The target is a DUF4926 domain-containing protein from Flavobacteriaceae, and the sequence below may be one domain of it. The binder is a nanobody, a small single-domain antibody whose CDR loops do most of the reaching.

Target sequence: MFKLYDVVKSKKEISEDIPIDTTGTVVMVYDEFTPIAYEVEFVNNEMETINVVTVEEEDIRSDSSDL

The site mixes greasy and acidic surface. Target residues Y30, A37 and V53 lie on strands, and F33 and P35 on loops, together offering nonpolar surface. Around them sit the acidic E32, E39, E56, E58 and D59, with the neutral, polar T34 and T54 in between.

Starting binder sequence: EVQLVESGGGLVQPGGSLRLSCAASGFTFSKYNMAWFRQAPGKEREGVSGITAIRGSAYYADSVKGRFTISSDNAKNTVYLQMNSLRPEDTAVYYCARPESPYGPPFYEEDLGYWGKGTLVTVSS

Computed backbone of the complex, before any changes:
Amino acid sequence: MFKLYDVVKSKKEISEDIPIDTTGTVVMVYDEFTPIAYEVEFVNNEMETINVVTVEEEDIRSDSSDL
Amino acid sequence: EVQLVESGGGLVQPGGSLRLSCAASGFTFSKYNMAWFRQAPGKEREGVSGITAIRGSAYYADSVKGRFTISSDNAKNTVYLQMNSLRPEDTAVYYCARPESPYGPPFYEEDLGYWGKGTLVTVSS
């Protein structure tokens, strides 16, 4: 389960502009629905926002950083 | 212009089933998550179910989980809500809705930019 502001990476292509291993930040958690859904702001290598998309837990993985 | 047209509402006995349809036009259907909401008399409009554009992943509010099934048909630009095991508390006007942004969240009313007129579902003996 991910939390608000977790840094994540996509585990698969989310859309044409968001390939596998794209970095993102959890900006919303929808735990009132089943399964739990996440809103993730994905960024490019220059840290510019690509898009904010709705994903589920299996679409993302934790970015192992010192938090 | 974006249009969402619901149909399939009606009067049904408790334990019965209905299938709602939402015909969409005026936008690229395959780029938008879609949602069903409902508003019962005297209550706030609440999210019922959502479906994602990319993979067709279905989401349900706890109150309808296991009884309702959302699906979509991209060839017909149509979203469906199969409602089984209906209860009197399911009585409401049901709305089809689309988020403001492509791939945007279909869960909270404030995230939805376009709404249908609604279709009334009455569950009563």

Both chains are numbered sequentially from their first residue. At the start, the binder's CDR3 loop lays P105, F107 and Y108 against the target's Y30 region, while its CDR2 loop and the framework just after it cover I14, T34, P35 and the acidic patch. Each step below changes the template, meaning the best design so far. All structures and outcomes here come from computation, not from the bench, so whether any of these designs really binds is unknown.

Assuming the P106D variant, a single change in CDR3, were built, would it beat the template at binding the target? Probably not; the prediction is that it falls short. In the template, P106 only grazes the target's T54, and the model gives no reliable placement for D106. The contacts explain little, though a new negative charge has no evident partner in neutral T54. The template stays.

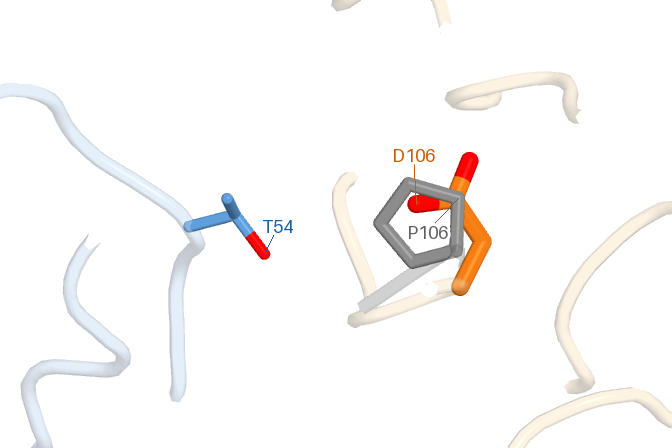
P106D, with the old side chain in gray, the new one in orange and the target's T54 in blue. Each close-up shows one of several predicted models, with close polar atoms joined by dashes; only those that persist from model to model count as bonds in the text.

Would a variant with R55G + A58T in CDR2 and P106L + F107Y in CDR3 bind the target better or worse than the template? Worse, by prediction. R55 forms salt bridges with the target's E56, E58 and D59, though it also sits near the like-charged K12. F107 packs on Y30, F33, A37 and T54, while A58 and P106 make only slight contact. The new side chains aren't placed with confidence. Losing R55's charge beside three acids may hurt, but four changes came together and none can be singled out. The template stays.

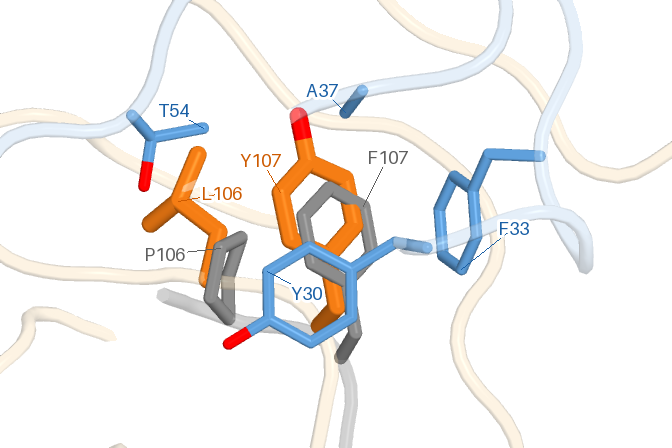
F107Y and P106L, near the target's Y30, F33, A37 and T54.

What happens to affinity for the target when I54P in CDR2 and Y103L + G104A + P105L in CDR3 are introduced together? Predicted affinity falls. I54 packs on the target's I14, Y103 packs on V53 and shares a backbone-to-backbone hydrogen bond with T54, and P105 rests on Y30 and E39. G104 hardly meets the target. The variant's own contacts can't be read reliably. Leucine is still greasy, so lost hydrophobicity alone is a poor explanation, and the blame can't be divided. The template stays.

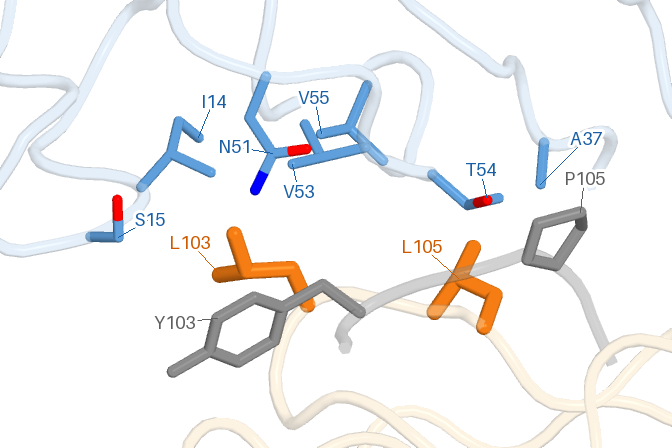
Y103L and P105L, with the target's I14, S15, A37, N51, V53, T54 and V55 drawn.

If P105K in CDR3 were the only difference from the template, would binding remain the same? No, it is expected to decrease. This result is worth a pause, because P105 touches the target's E39, and a lysine there might seem to promise a salt bridge. The model settles on no dependable position for K105. One inference is that a long, charged chain poorly replaces proline's compact, nonpolar ring beside aromatic Y30. The template stays.

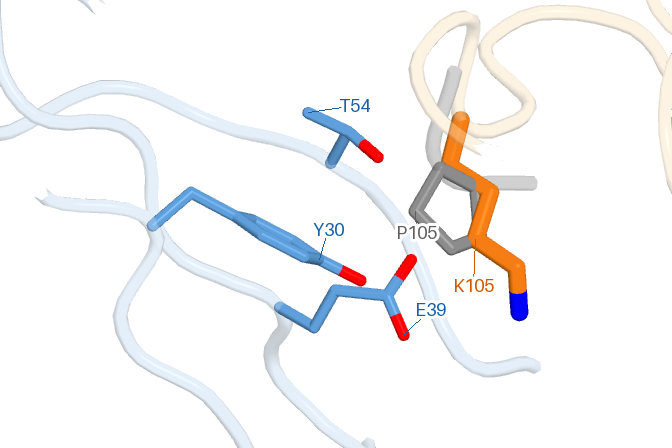
P105K, beside the target's Y30, E39 and T54.

Assuming the R55G + A58T + P106I + F107Y variant were built, would it beat the template at binding the target? Probably not; it is predicted to fall short. This resembles the earlier four-part set, with isoleucine instead of leucine at 106. Again R55's salt bridges to E56, E58 and D59 are at stake, along with F107's packing on Y30, F33, A37 and T54, and again the new pose is too uncertain to read. Tyrosine would bring a polar hydroxyl into largely nonpolar surroundings, a possible cost, but the shared changes hide which one matters. The template stays.

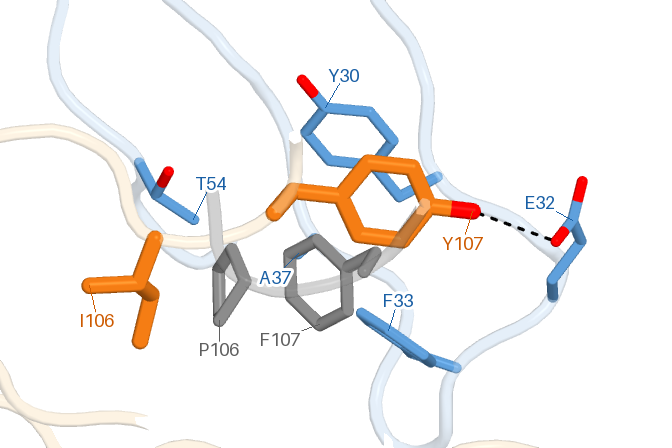
F107Y and P106I, with the target's Y30, E32, F33, A37 and T54.

Would a variant with Y59K in CDR2 and G104D + F107L + Y108R in CDR3 bind the target better or worse than the template? Worse, according to the prediction. Y59 packs on the target's P35 and A37. F107 covers Y30, F33, A37 and T54, and Y108 packs on M28, Y30 and E32 while hydrogen-bonding to E32. G104 scarcely touches T54. No trustworthy contacts emerge for the replacements. Three aromatic rings vanish at once from a site rich in nonpolar surface, which plausibly costs packing, though the separate shares are unknown. The template stays.

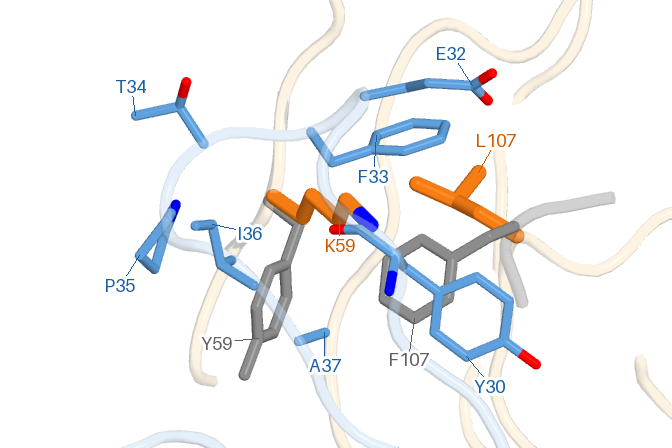
Y59K and F107L, the variant laid onto the earlier design's pose, with the target's Y30, E32, F33, T34, P35, I36 and A37.

What happens to affinity for the target when P105G + F107L are introduced into CDR3? It is predicted to fall. The template's P105 rests on Y30 and E39, and F107 on Y30, F33, A37 and T54. The altered loop gets no firm placement. Glycine has no side chain to pack and leucine has no aromatic ring, so reduced contact is a reasonable guess, with the two effects left entangled. The template stays.

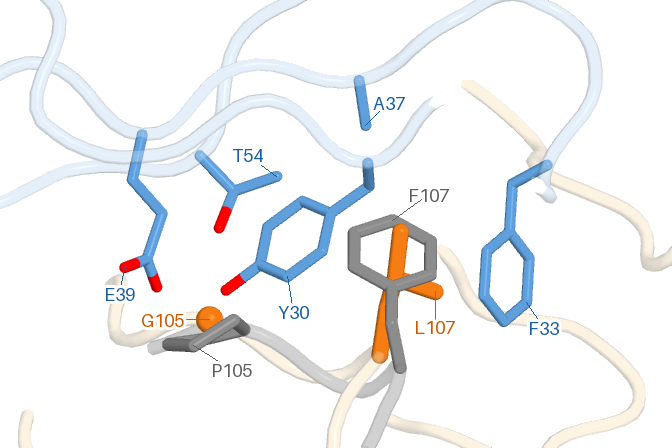
F107L and P105G, near the target's Y30, F33, A37, E39 and T54.

If G104Y + P105D in CDR3 were the only differences from the template, would binding remain the same? No, the model expects it to decrease. G104 makes only marginal contact with T54, whereas P105 packs on Y30 and E39. The new arrangement is unresolved. D105 would bring a negative charge toward the acidic E39, a likely penalty, but the bulky Y104 may contribute too. The template stays.

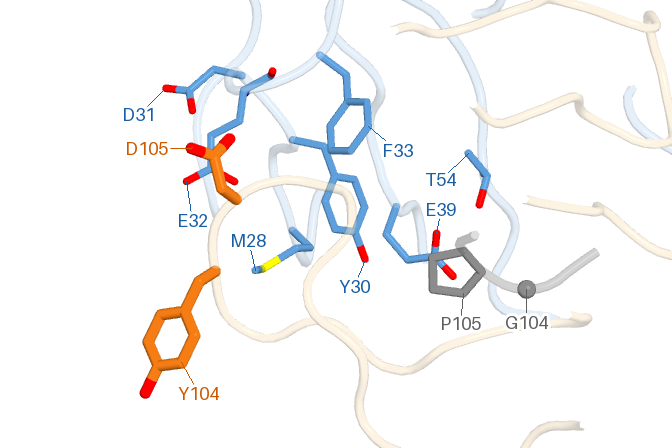
P105D and G104Y, the variant laid onto the earlier design's pose, with the target's M28, Y30, D31, E32, F33, E39 and T54.

Assuming the Y103Q variant, a lone CDR3 change, were built, would it beat the template at binding the target? Most likely, yes, by prediction. Q103 still packs on the target's V53, as Y103 did, but the backbone-to-backbone hydrogen bond with T54 disappears. Elsewhere, R55 loses its salt bridge with E56. On paper these are losses, so the contacts don't explain the gain; they show only that tyrosine's ring isn't needed to keep touching V53. Q103 is carried forward into the new template.

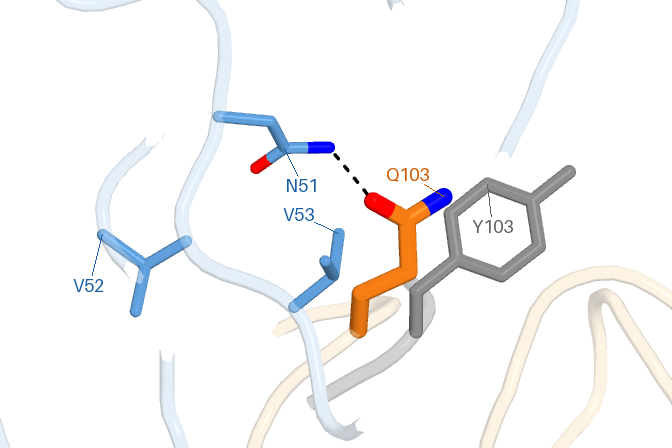
Y103Q, with the target's N51, V52 and V53.

Would a variant with S57H in CDR2 and P106M in CDR3 bind the target better or worse than this template? Better, by prediction. S57 only brushes the target's E56, while H57 both packs on it and hydrogen-bonds to it. M106, like P106, makes just slight contact with T54. Elsewhere, the binder's A61 gains packing on F33 and D111 a hydrogen bond to Y30, though P105 loses its packing on Y30. Histidine's larger polar ring suits an acidic neighbor, a likely part of the gain, but M106 arrived alongside it. Both changes join the template.

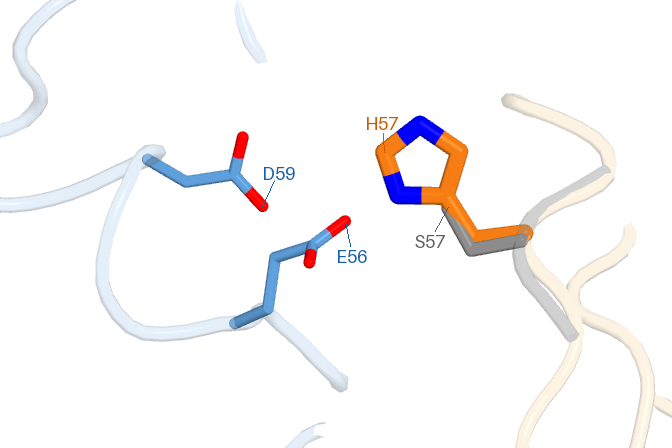
S57H, beside the target's E56 and D59.

What happens to affinity for the target when I54M in CDR2 and P105R + F107Y + Y108K in CDR3 are introduced? Predicted affinity falls by a large margin. In this template I54 packs on S15, P105 on E39, F107 on Y30, F33, A37 and T54, and Y108 on Y30 and E32, with a hydrogen bond to E32. The variant's pose is not dependable. The two new positive charges have acids nearby, yet that doesn't rescue the design; the lost aromatic ring at 108 may be one cost among several. The template stays.

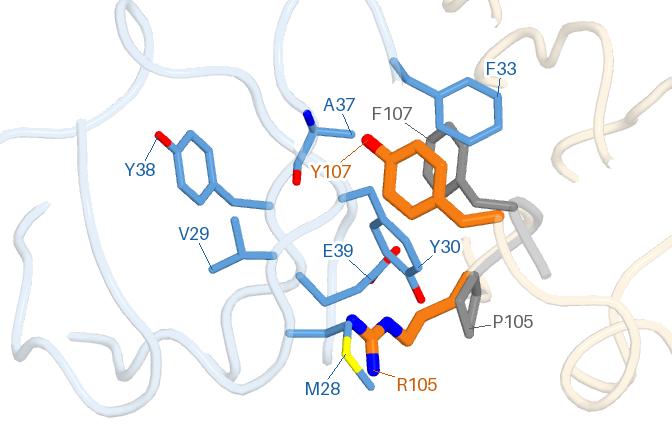
F107Y and P105R, the variant laid onto the earlier design's pose, with the target's M28, V29, Y30, F33, A37, Y38 and E39.

If P105G in CDR3 were the only difference from the template, would binding remain the same? No, it is predicted to decrease greatly. Here the change stands alone, so the drop belongs to position 105. P105 packs on E39, and the model can't place G105 with assurance. Glycine removes the side chain and makes the backbone more flexible, either of which could weaken the loop's hold. The template stays.

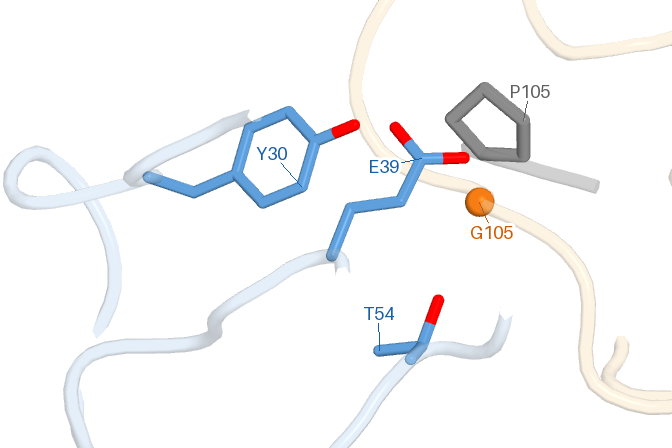
P105G, near the target's Y30, E39 and T54.

Assuming the Y108F variant, again one CDR3 change, were built, would it beat the template at binding the target? Probably not; the computed result falls short. Y108 packs on Y30 and E32 and hydrogen-bonds to E32. F108 keeps the packing on Y30 but loses both contacts with E32. The only thing removed is a hydroxyl, so the missing hydrogen bond is a likely reason. Two contacts elsewhere also go: T52's packing on T54 and Q103's hydrogen bond to N51. The template stays.

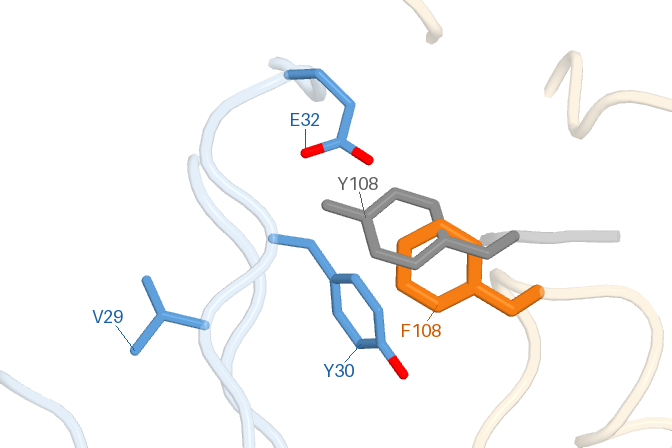
Y108F, with the target's V29, Y30 and E32.

Would a variant with N33A in CDR1 and F107H in CDR3 bind the target better or worse than the template? Far worse, by prediction. N33 has only a slight contact with T54, while F107 packs on Y30, F33, A37 and T54. Neither replacement is confidently placed. Histidine is aromatic but more polar than phenylalanine, perhaps a poor match for this mostly nonpolar pocket, although N33A isn't excluded as a contributor. The template stays.

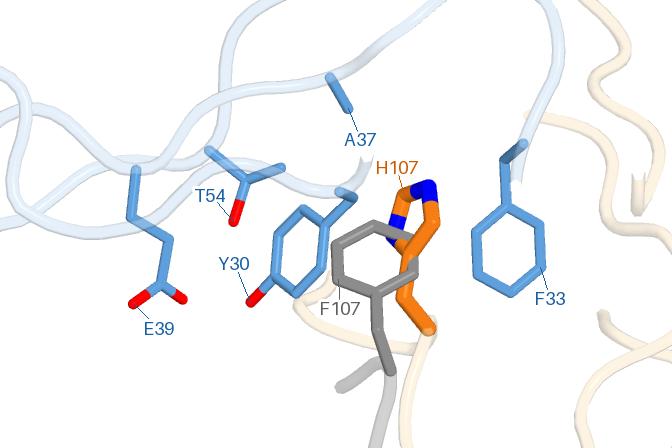
F107H, beside the target's Y30, F33, A37, E39 and T54.

What happens to affinity for the target when D111S is introduced into CDR3? Predicted affinity falls. D111 hydrogen-bonds to the target's Y30, and S111 holds no steady contact. The effects spread: T52 and F107 lose packing on T54, and Q103 loses its hydrogen bond to N51, while D62, P102 and P105 pick up new contacts. Serine is shorter and uncharged, so it may not replace what aspartate does here. The template stays.

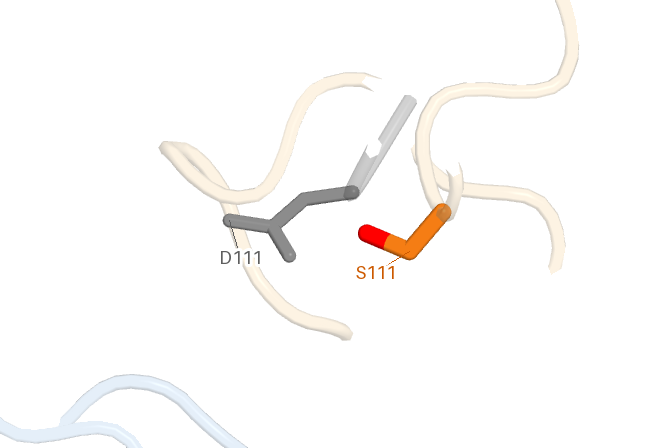
D111S, the old binder laid onto the new pose, with no target residue close enough to be drawn.

If R55E in CDR2 and M106T in CDR3 were the only differences from the template, would binding remain the same? No, it is predicted to decrease. R55 has a salt bridge with D59 and a hydrogen bond to the backbone of E13, but sits near the like-charged K12. E55 reverses the pattern, pairing with K12 and facing D59 with like charge. That repulsion may cost more than the new pairing returns. T106 also loses M106's faint touch on T54, so the cause remains shared. The template stays.

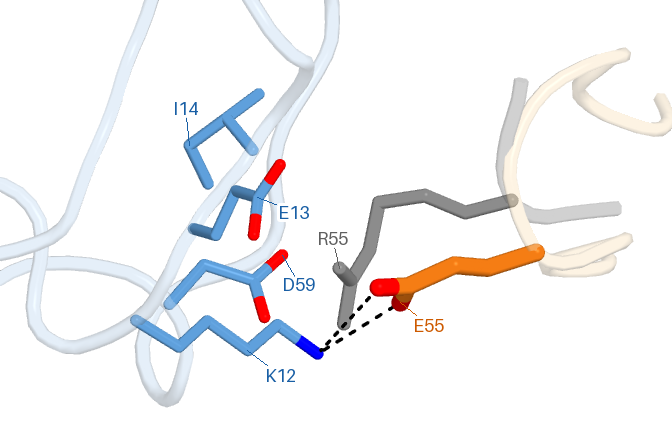
R55E, near the target's K12, E13, I14 and D59.

Assuming the variant with R55G + A58S + Y59F in CDR2 and G104S in CDR3 were built, would it beat the template at binding the target? Most likely, yes, and by a large predicted margin. G55 gives up all of R55's contacts, including the salt bridge with D59. F59 keeps Y59's packing on P35, A37, T54 and E56, S58 keeps a light touch on T34 and P35, and S104 has no steady contact. Elsewhere, I54 gains packing on V53, H57 a hydrogen bond to D59, and P105 its packing on Y30, though D62, Q103 and D111 each lose a hydrogen bond. Removing R55's bulk and charge may let its neighbors settle better, but no single change can claim the gain. All four are carried forward.

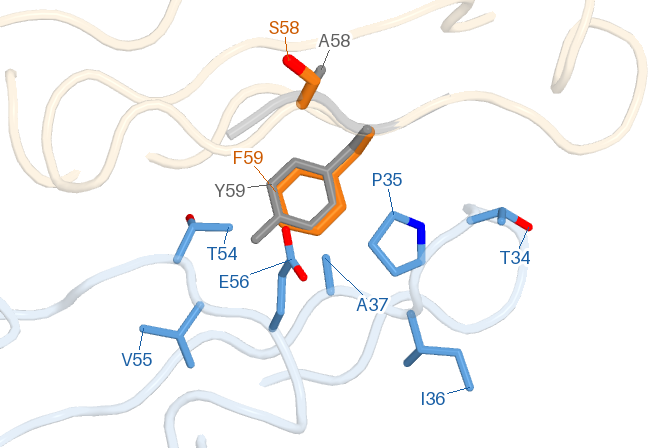
Y59F and A58S, with the target's T34, P35, I36, A37, T54, V55 and E56.

This last template is the best design overall, predicted to bind far better than the starting one, with a confidently modelled interface.

Final binder sequence: EVQLVESGGGLVQPGGSLRLSCAASGFTFSKYNMAWFRQAPGKEREGVSGITAIGGHSFYADSVKGRFTISSDNAKNTVYLQMNSLRPEDTAVYYCARPESPQSPMFYEEDLGYWGKGTLVTVSS

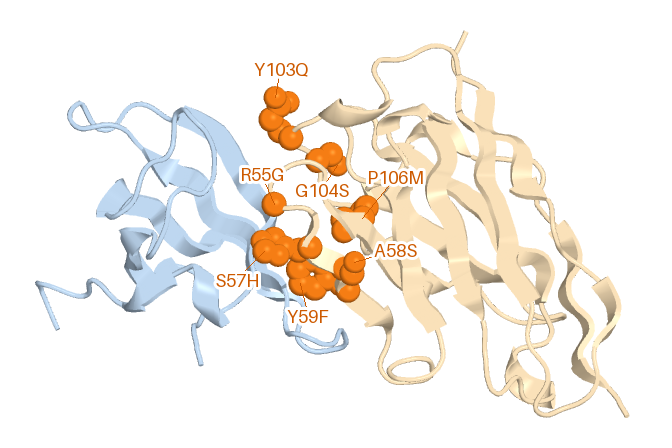
The whole final complex, with the target in pale blue, the binder in pale orange and the side chains that differ from the start as orange spheres.

So what does this target want from a binder? The predictions favor a nonpolar, aromatic core in CDR3. F107 covers Y30, F33, A37 and T54, and every set that replaced it fared worse, though never in isolation. Y108 needs both its ring, for Y30, and its hydroxyl, for E32; the phenylalanine swap alone shows the latter's value. P105 is best left as proline, since lysine and glycine each lower predicted binding on their own.

In CDR2, the model favors a greasy residue at 54, an aromatic one at 59 against P35 and A37, and a histidine at 57 facing E56 and D59. Just beyond, Y60, D62 and K65 hold on around T34. Position 55 is less settled: glycine appears in both losing sets and the strongest one, so its salt bridges look dispensable only in the right context, while glutamate invites repulsion from D59. Position 103 favors glutamine over tyrosine, for reasons the contacts don't reveal. D111 is worth keeping, since serine there hurts, even though its hydrogen bond to Y30 is absent from the final model.

The broad caution is not to chase the acidic rim with positive charge at the expense of the core. Near E39 and E32, the predictions favor packing and a well-placed polar group over lysine or arginine.